# Minibinder variants against a Parcubacteria NifU-like protein

The target was a NifU-like protein from the Parcubacteria group.

Target sequence: MNIYAQNILNHYQCPRHRGEMPAADASGRELNRSCGDEMTVYVKIKDGLVSAISFTGKGCAISTAAISILSEELIGLSKNEILKMDIDDIRKLLGIEISWRREKCALIGLRALQGALRSLGSDKL

Starting binder sequence: SEEEEEEFEEFVELLVKAAANPENDRMTPRDVYDLMEAYFGEEAMEDVDFEELLEEAGIPEDTYNDPEAYKRLAYALKRIAREAAARR

Folding the sequences together gives this model.
């Protein structure tokens, strides 16, 4: 049963929270020259916790699915919790192994989000 | 098994439909490869030379939103994944 591949396709077809965020507290942009992916991730913080995530840009199936899933699953986490995340967290959320060749692609949305969070400074913690 | 074949056929139909939908992001041959890798697992796809496969299938790397080409690519990758499993 390939429920994980179907979930990835679903998030690729219907990305959650795609769009600009006019009143975002921060945004971050990442470019992956290896696959041509580019993503901008927007974030809002409320009471020291992430309250909204959205994104724009062009990604591959894996990178788009990853940020779509992150935009739902990371709501309610602190900046520090998200900054500690890495490729293993993406593997867990997607439910698949991710080859080393695809790691940068899979991480582009998370790295853009982490960049946005770092730009907030301490007054948003 | 017949169930596995039917499930794969259904997945490919969804993939082809997604590629044909103009409201979706552009789907490239690389996206098809990534979806098949998710479907069969990294190990099944370990020996694939993607550029050579595209050349043999007559699919330019800069192709986008070509459902018929993507169906051919998905089935070619399935054959390779099946052959890899048989050798183990």
């Amino acid at each position: 049963m390939n429920i994980y591949a179907q979930n990835i396709l679903n998030h690729y077809q219907c990305p959650r929270h795609r769009g600009e965020m006019p009143a975002a507290d921060a945004s971050g942009r990442e470019l992956n020259r290896s696959c041509g992916d580019e993503m901008t991730v927007y974030v809002k913080i409320k009471d020291g916790l992430v309250s909204a995530i959205s994104f724009t840009g062009k990604g591959c199936a894996i990178s788009t699915a990853a940020i779509s899933i992150l935009s739902e699953e990371l709501i309610g986490l602190s900046k520090n919790e998200i900054l500690k995340m890495d490729i293993d967290d993406i593997r867990k959320l997607l439910g698949i192994e991710i080859s080393w060749r695809r790691e940068k692609c899979a991480l582009i949305g998370l790295r853009a989000l982490q960049g946005a969070l770092r730009s907030l400074g301490s007054d948003k913690l | 098994s017949e169930e596995e074949e039917e499930e794969f056929e259904e997945f490919v139909e969804l993939l082809v439909k997604a590629a044909a939908n103009p409201e979706n992001d552009r789907m490239t041959p690389r996206d098809v490869y990534d979806l098949m890798e998710a479907y069969f697992g990294e190990e099944a796809m370990e020996d694939v030379d993607f550029e050579e496969l595209l050349e043999e299938a007559g699919i330019p790397e800069d192709t986008y939103n070509d459902p018929e080409a993507y169906k051919r690519l998905a089935y070619a990758l399935k054959r390779i994944a099946r052959e890899a499993a048989a050798r183990r």

All structures and binding outcomes described here were predicted by computation, not measured.

## R26E

R26E, in a binder loop, lowered predicted affinity. Arginine and glutamate both only grazed target Y12, so local contacts did not explain the result. Elsewhere, binder D31 lost contact with target C60, and binder D34 with target I62. The starting design remained the template.

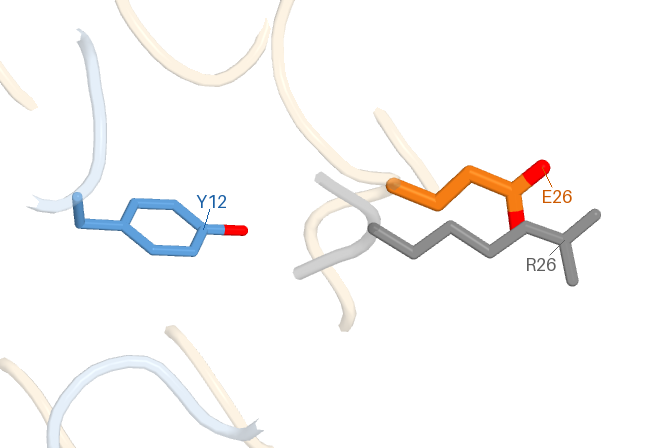
R26E near target Y12, with the old side chain in gray, the new one in orange and target residues in blue. Only one of the repeated predictions is pictured each time, with dashes for its possible hydrogen bonds; the discussion ignores those that don't recur across predictions.

## D34P

D34P was strongly disfavored by the calculation. In the binder's helix 2, D34 had rested against target I62 and formed a salt bridge with target R102. The variant could not be placed reliably on the target. Proline removes the charge and interrupts helical hydrogen bonding, and either could have been responsible.

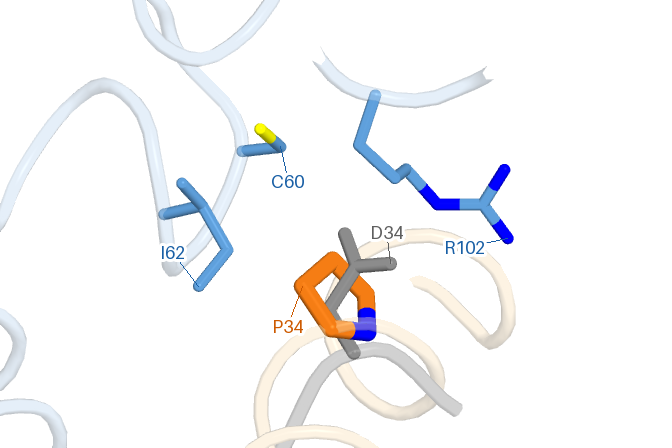
D34P laid onto the template's pose, with target C60, I62 and R102.

## Y33Q

Y33Q left predicted affinity about the same. The tyrosine, in helix 2, had leaned on target R102, whereas glutamine found no lasting partner. That ring contact apparently contributed little, and the template was unchanged.

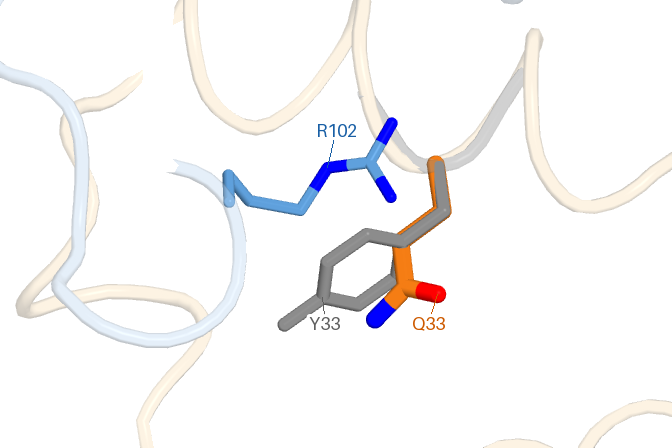
Y33Q beside target R102.

## Y33M

The calculation was essentially indifferent to Y33M, which was not kept. Methionine also gave up the contact with target R102. With both a polar and a hydrophobic replacement tolerated, binder position 33 seemed peripheral to binding.

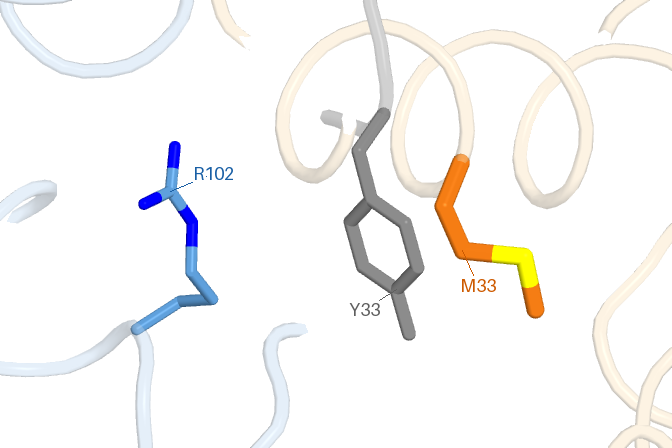
Y33M beside target R102.

## A18I + D31E

A18I + D31E brought a large predicted loss, with no dependable binding arrangement. A18, in helix 1, had touched target Q13. D31, in helix 2, had sat against target C60 and A61 and hydrogen-bonded to the A61 backbone. Both replacements added bulk and may have crowded the interface, but their effects could not be separated.

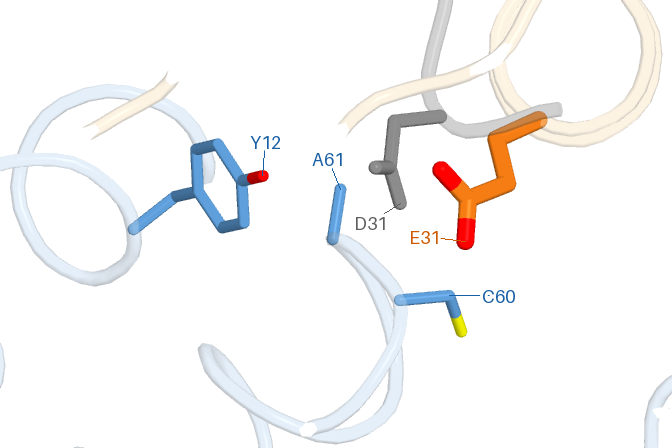
D31E with target Y12, C60 and A61.

## L15H

Predicted affinity was far lower with L15H. The helix 1 leucine had only brushed target L9, yet the variant had no well-defined position on the target. So marginal a contact hardly accounts for this; the polar ring may instead have disturbed the binder's own packing.

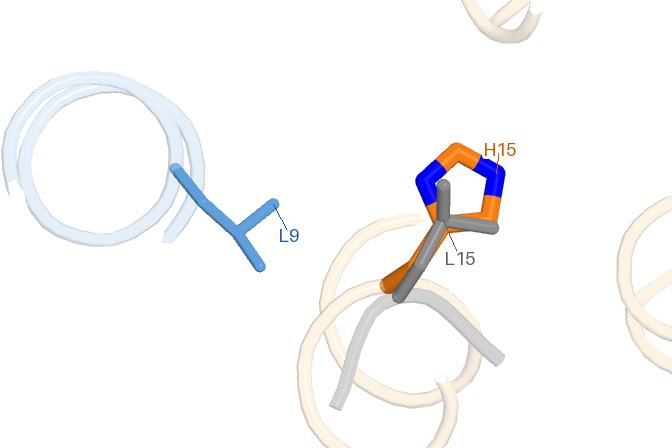
L15H near target L9.

## E37Q + E42D

E37Q + E42D was favored by the calculation and became the template. In helix 2, E37 had skirted target S99 and R102, while Q37 lightly touched target E97. In helix 3, D42 remained close to the like-charged E97 but now also rested against it. Removing a negative charge near this acidic residue may have helped, although neither replacement was tested alone.

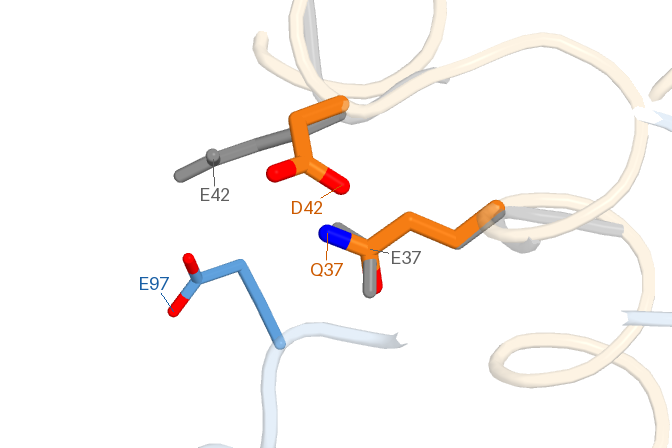
E37Q + E42D near target E97, with the old binder laid onto the new pose.

## N24R

N24R caused a large predicted loss. In the new template, this loop asparagine lay against target Y12 and hydrogen-bonded with both Y12 and target R18. Arginine instead contacted target Q13 and bonded to its backbone, and the binder shifted.

Binder A18 moved from target Y12 to Q13, and binder R26 lost its hydrogen bond to the target C35 backbone and its salt bridge with target D37. New contacts with target M1 and R102 did not compensate. The long, positive side chain probably suited the space beside target R18 poorly.

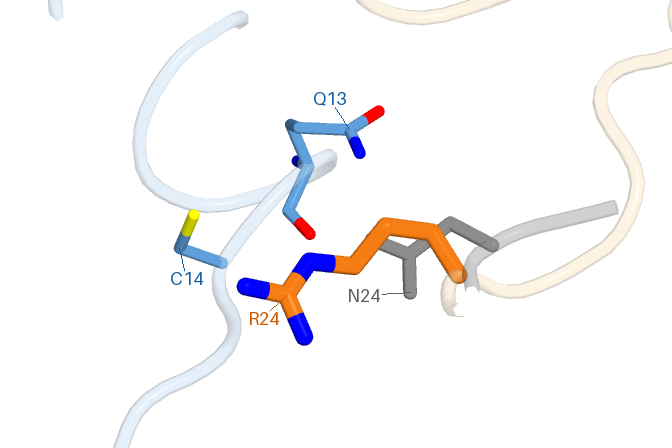
N24R with target Q13 and C14, with the old binder laid onto the new pose.

## L35W + F40I

The calculation strongly disfavored L35W + F40I, both in helix 2, and gave no trustworthy complex. L35 had made a hydrophobic contact with target I8, while F40 had scarcely reached target M1. Tryptophan may have been too large, or losing phenylalanine may have unsettled the binder's fold.

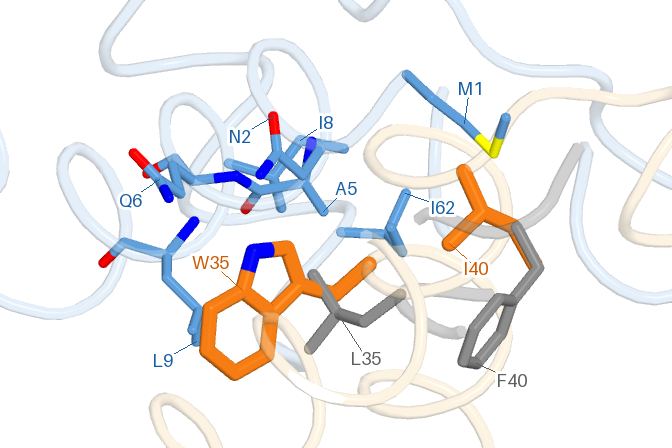
L35W + F40I laid onto the template's pose, with target M1, N2, A5, Q6, I8, L9 and I62.

## Y39F

With Y39F, predicted affinity fell. The tyrosine in helix 2 had lain against target N2 and A5, but phenylalanine contacted target M1 instead. The hydroxyl may have helped orient the ring on this partly polar surface, though no specific hydrogen bond was identified.

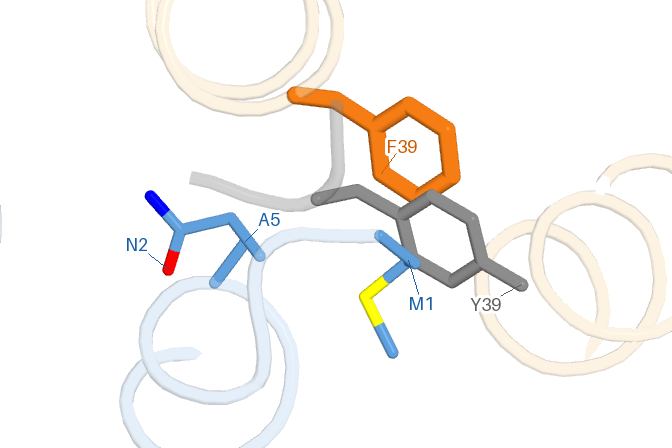
Y39F with target M1, N2 and A5.

## N24P + R26K

N24P + R26K gave much lower predicted affinity. Proline lost the loop's hydrogen bonds with target Y12 and R18, only grazing the latter. R26 had engaged target C35, D37, K58 and G59, whereas lysine merely brushed Y12.

The binder shifted, gaining a contact between its L35 and target A61 but losing others with target Y12, I62 and R102. Retaining the positive charge did not preserve the loop's network, though proline could have caused the disruption by itself.

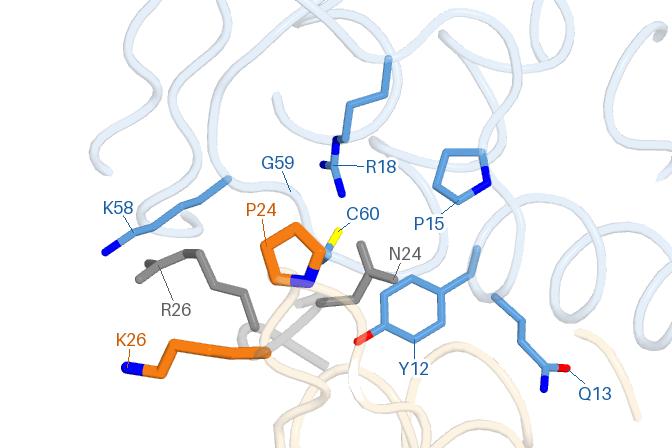
N24P + R26K with target Y12, Q13, P15, R18, K58, G59 and C60.

## D42P

D42P produced a predicted gain and was carried into the template. Proline removed the negative charge beside target E97 and touched that residue only lightly. Binder Q37 now settled against E97 and hydrogen-bonded to its backbone, while binder D34 gained contact with target I96. Relief of charge repulsion plausibly let helix 2 sit closer, and proline's rigidity in helix 3 may also have contributed.

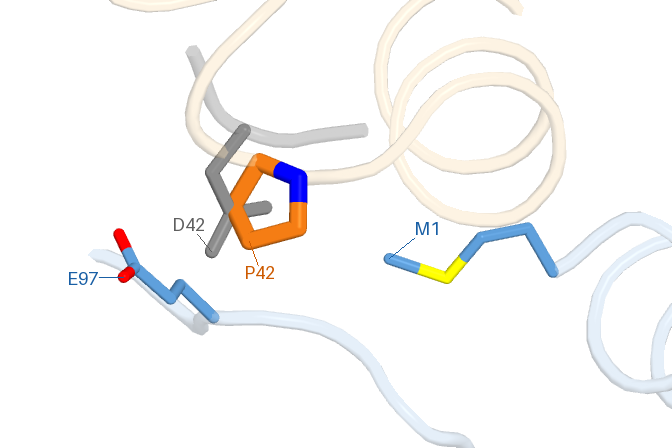
D42P with target M1 and E97.

## F11Y + Q37I

A large predicted loss followed F11Y + Q37I. In helix 1, F11 had spanned target A5, Q6 and L9, but tyrosine retained only A5. Isoleucine, whose side chain cannot hydrogen-bond, lost Q37's hold on target E97.

Binder L15 gained contact with target L9, but binder D31 lost its bond to the target I62 backbone, and binder D34 parted from target I62 and I96. Both replaced positions lost contacts, so neither could be singled out.

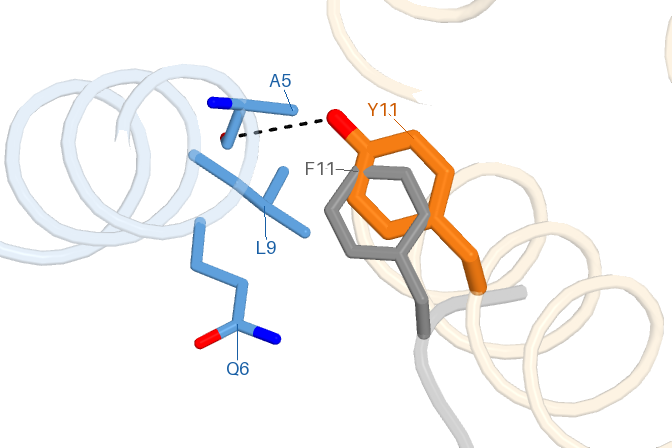
F11Y with target A5, Q6 and L9.

## E23L

E23L was disfavored by the calculation. The loop glutamate had been at the fringe of target R18, and leucine made no persistent contact. Binder E7 gained a hydrogen bond to the target M1 backbone, and binder N24 one to target Q13. The contacts did not readily explain the loss, though a weak attraction to R18 may have disappeared.

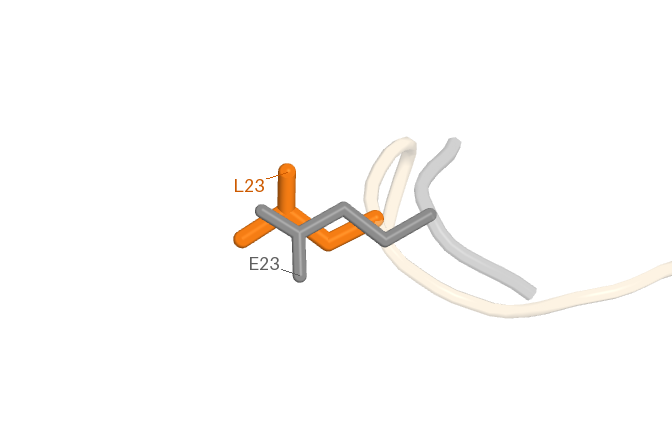
E23L, with no target residue close enough to be drawn.

## N24Q + D25W

Predicted affinity dropped sharply with N24Q + D25W, and the binder's placement became uncertain. In the template's loop, N24 had hydrogen-bonded with target Y12 and R18, and D25 had formed a salt bridge with target K58. Glutamine lengthened one side chain and tryptophan replaced the other's charge with bulk, so either could have upset the fit.

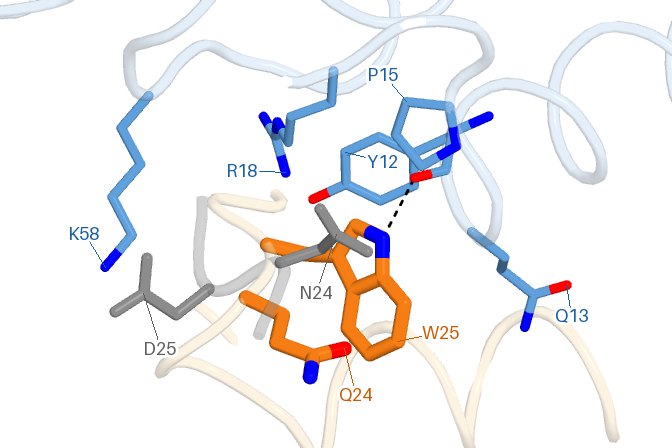
N24Q + D25W with target Y12, Q13, P15, R18 and K58.

## L14R

L14R raised predicted affinity and joined the template. The helix 1 leucine had only just reached target L9. Arginine lay against L9 and added a hydrogen bond to target Q6. Its long carbon chain and polar tip probably suited a surface where hydrophobic and polar residues sit side by side.

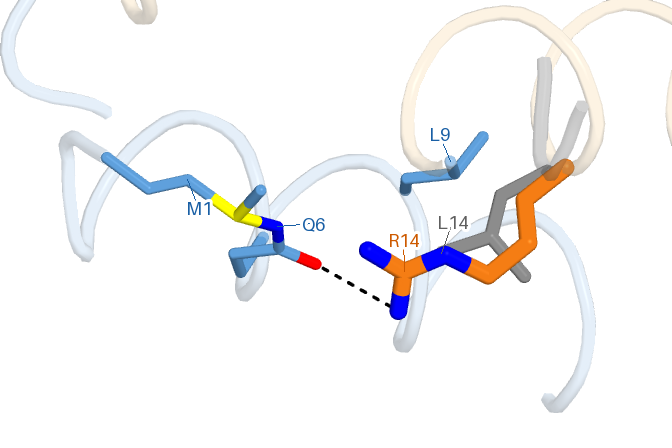
L14R with target M1, Q6 and L9.

## N24V

N24V led to a predicted loss. In the updated template, the loop asparagine simply rested against target Y12, as did valine, so contacts did not explain the difference. Every variant that replaced N24 had fared worse, suggesting that asparagine helped shape the loop.

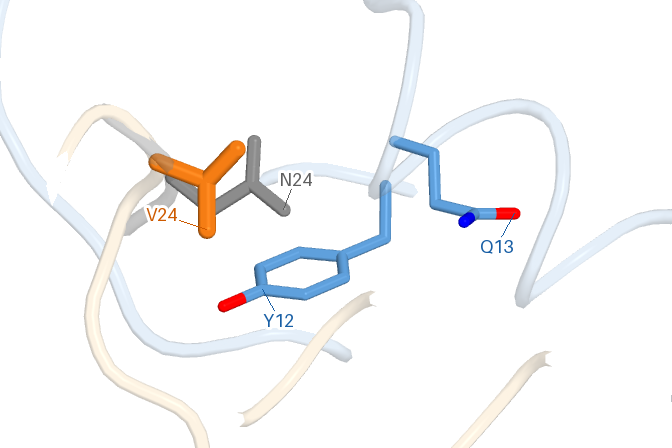
N24V with target Y12 and Q13.

## K17E

K17E was heavily disfavored by the calculation. Neither residue at this helix 1 position had a consistent target partner. Elsewhere, binder F11 lost target A5 and Q6, and binder D31 lost target C60, while binder A38 and Y39 picked up target I96 and Q6, respectively. The charge reversal presumably acted indirectly, through the binder's structure or overall electrostatics.

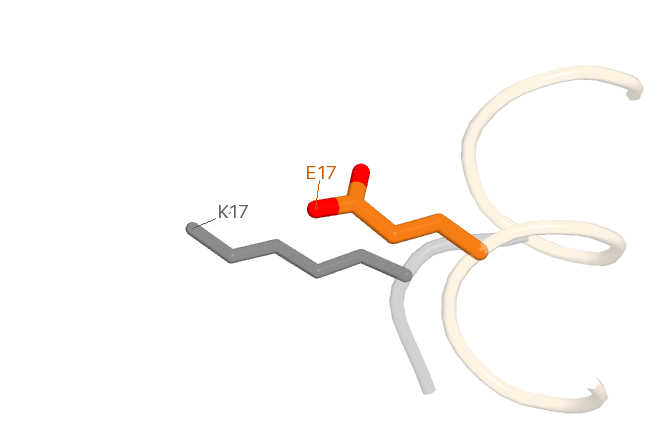
K17E, with no target residue close enough to be drawn.

## A38V

Predicted affinity was much lower for A38V. The helix 2 alanine had nestled against target Y4 and A5, with its backbone hydrogen-bonded to target N2. Valine additionally reached target I8 and I96 but lost that bond. Binder R26 also lost its backbone bond with target A61, and binder D31 its hold on target C60 and I62. The branched side chain probably wedged the helix away, so added hydrophobic contact came at the expense of polar anchors.

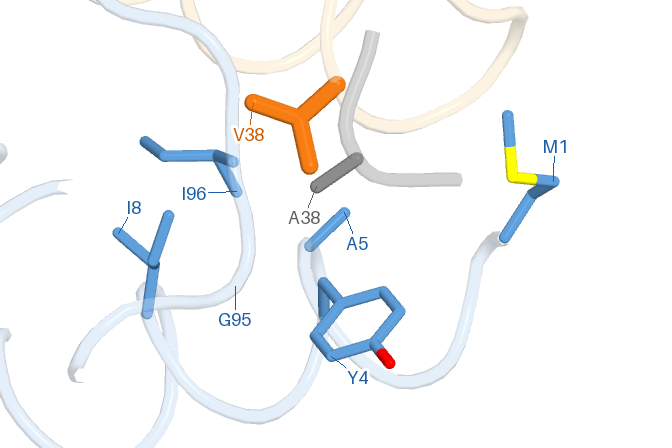
A38V with target M1, Y4, A5, I8, G95 and I96.

## Final design

The best design carried L14R + E37Q + E42P, the proline having arrived by way of aspartate. Its predicted affinity was far higher than the starting design's, and its interface was modelled with confidence.

Final binder sequence: SEEEEEEFEEFVERLVKAAANPENDRMTPRDVYDLMQAYFGPEAMEDVDFEELLEEAGIPEDTYNDPEAYKRLAYALKRIAREAAARR

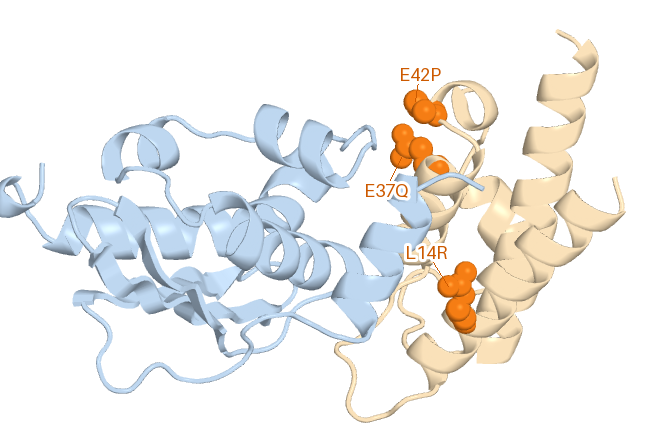
The whole final complex, with the target in pale blue, the binder in pale orange and side chains that differ from the start as orange spheres.

## What the target wants from a binder

Along the target helix spanning Y4 to Q13, the predictions favored closely fitted side chains. These were binder F11 and L35 against the hydrophobic surface around target L9, Y39 against target A5, and a small alanine at 38. Arginine at binder position 14 served both target L9 and Q6.

The binder loop in the best model supplied a polar network. N24 lay against target Y12, D25 paired with target R18 and hydrogen-bonded to target G59 and T64, and R26 paired with target D37 and bonded to the backbone at target C35, G59 and A61. In helix 2, D31 bonded to the backbone of target A61 and I62, and both D31 and D34 paired with target R102. Several of these residues were changed only in pairs or never, so their roles rested mainly on modelled contacts.

Near target E97, the predictions favored uncharged residues: glutamine at binder position 37 and proline at 42. Position 33 tolerated both replacements tried. The calculation argued against extra bulk at 38, proline at 34, phenylalanine at 39, replacing N24, and reversing the charge at 17 or 26. Binder L15, K17 and E23 were also best left in place, despite having little or no contact with the target.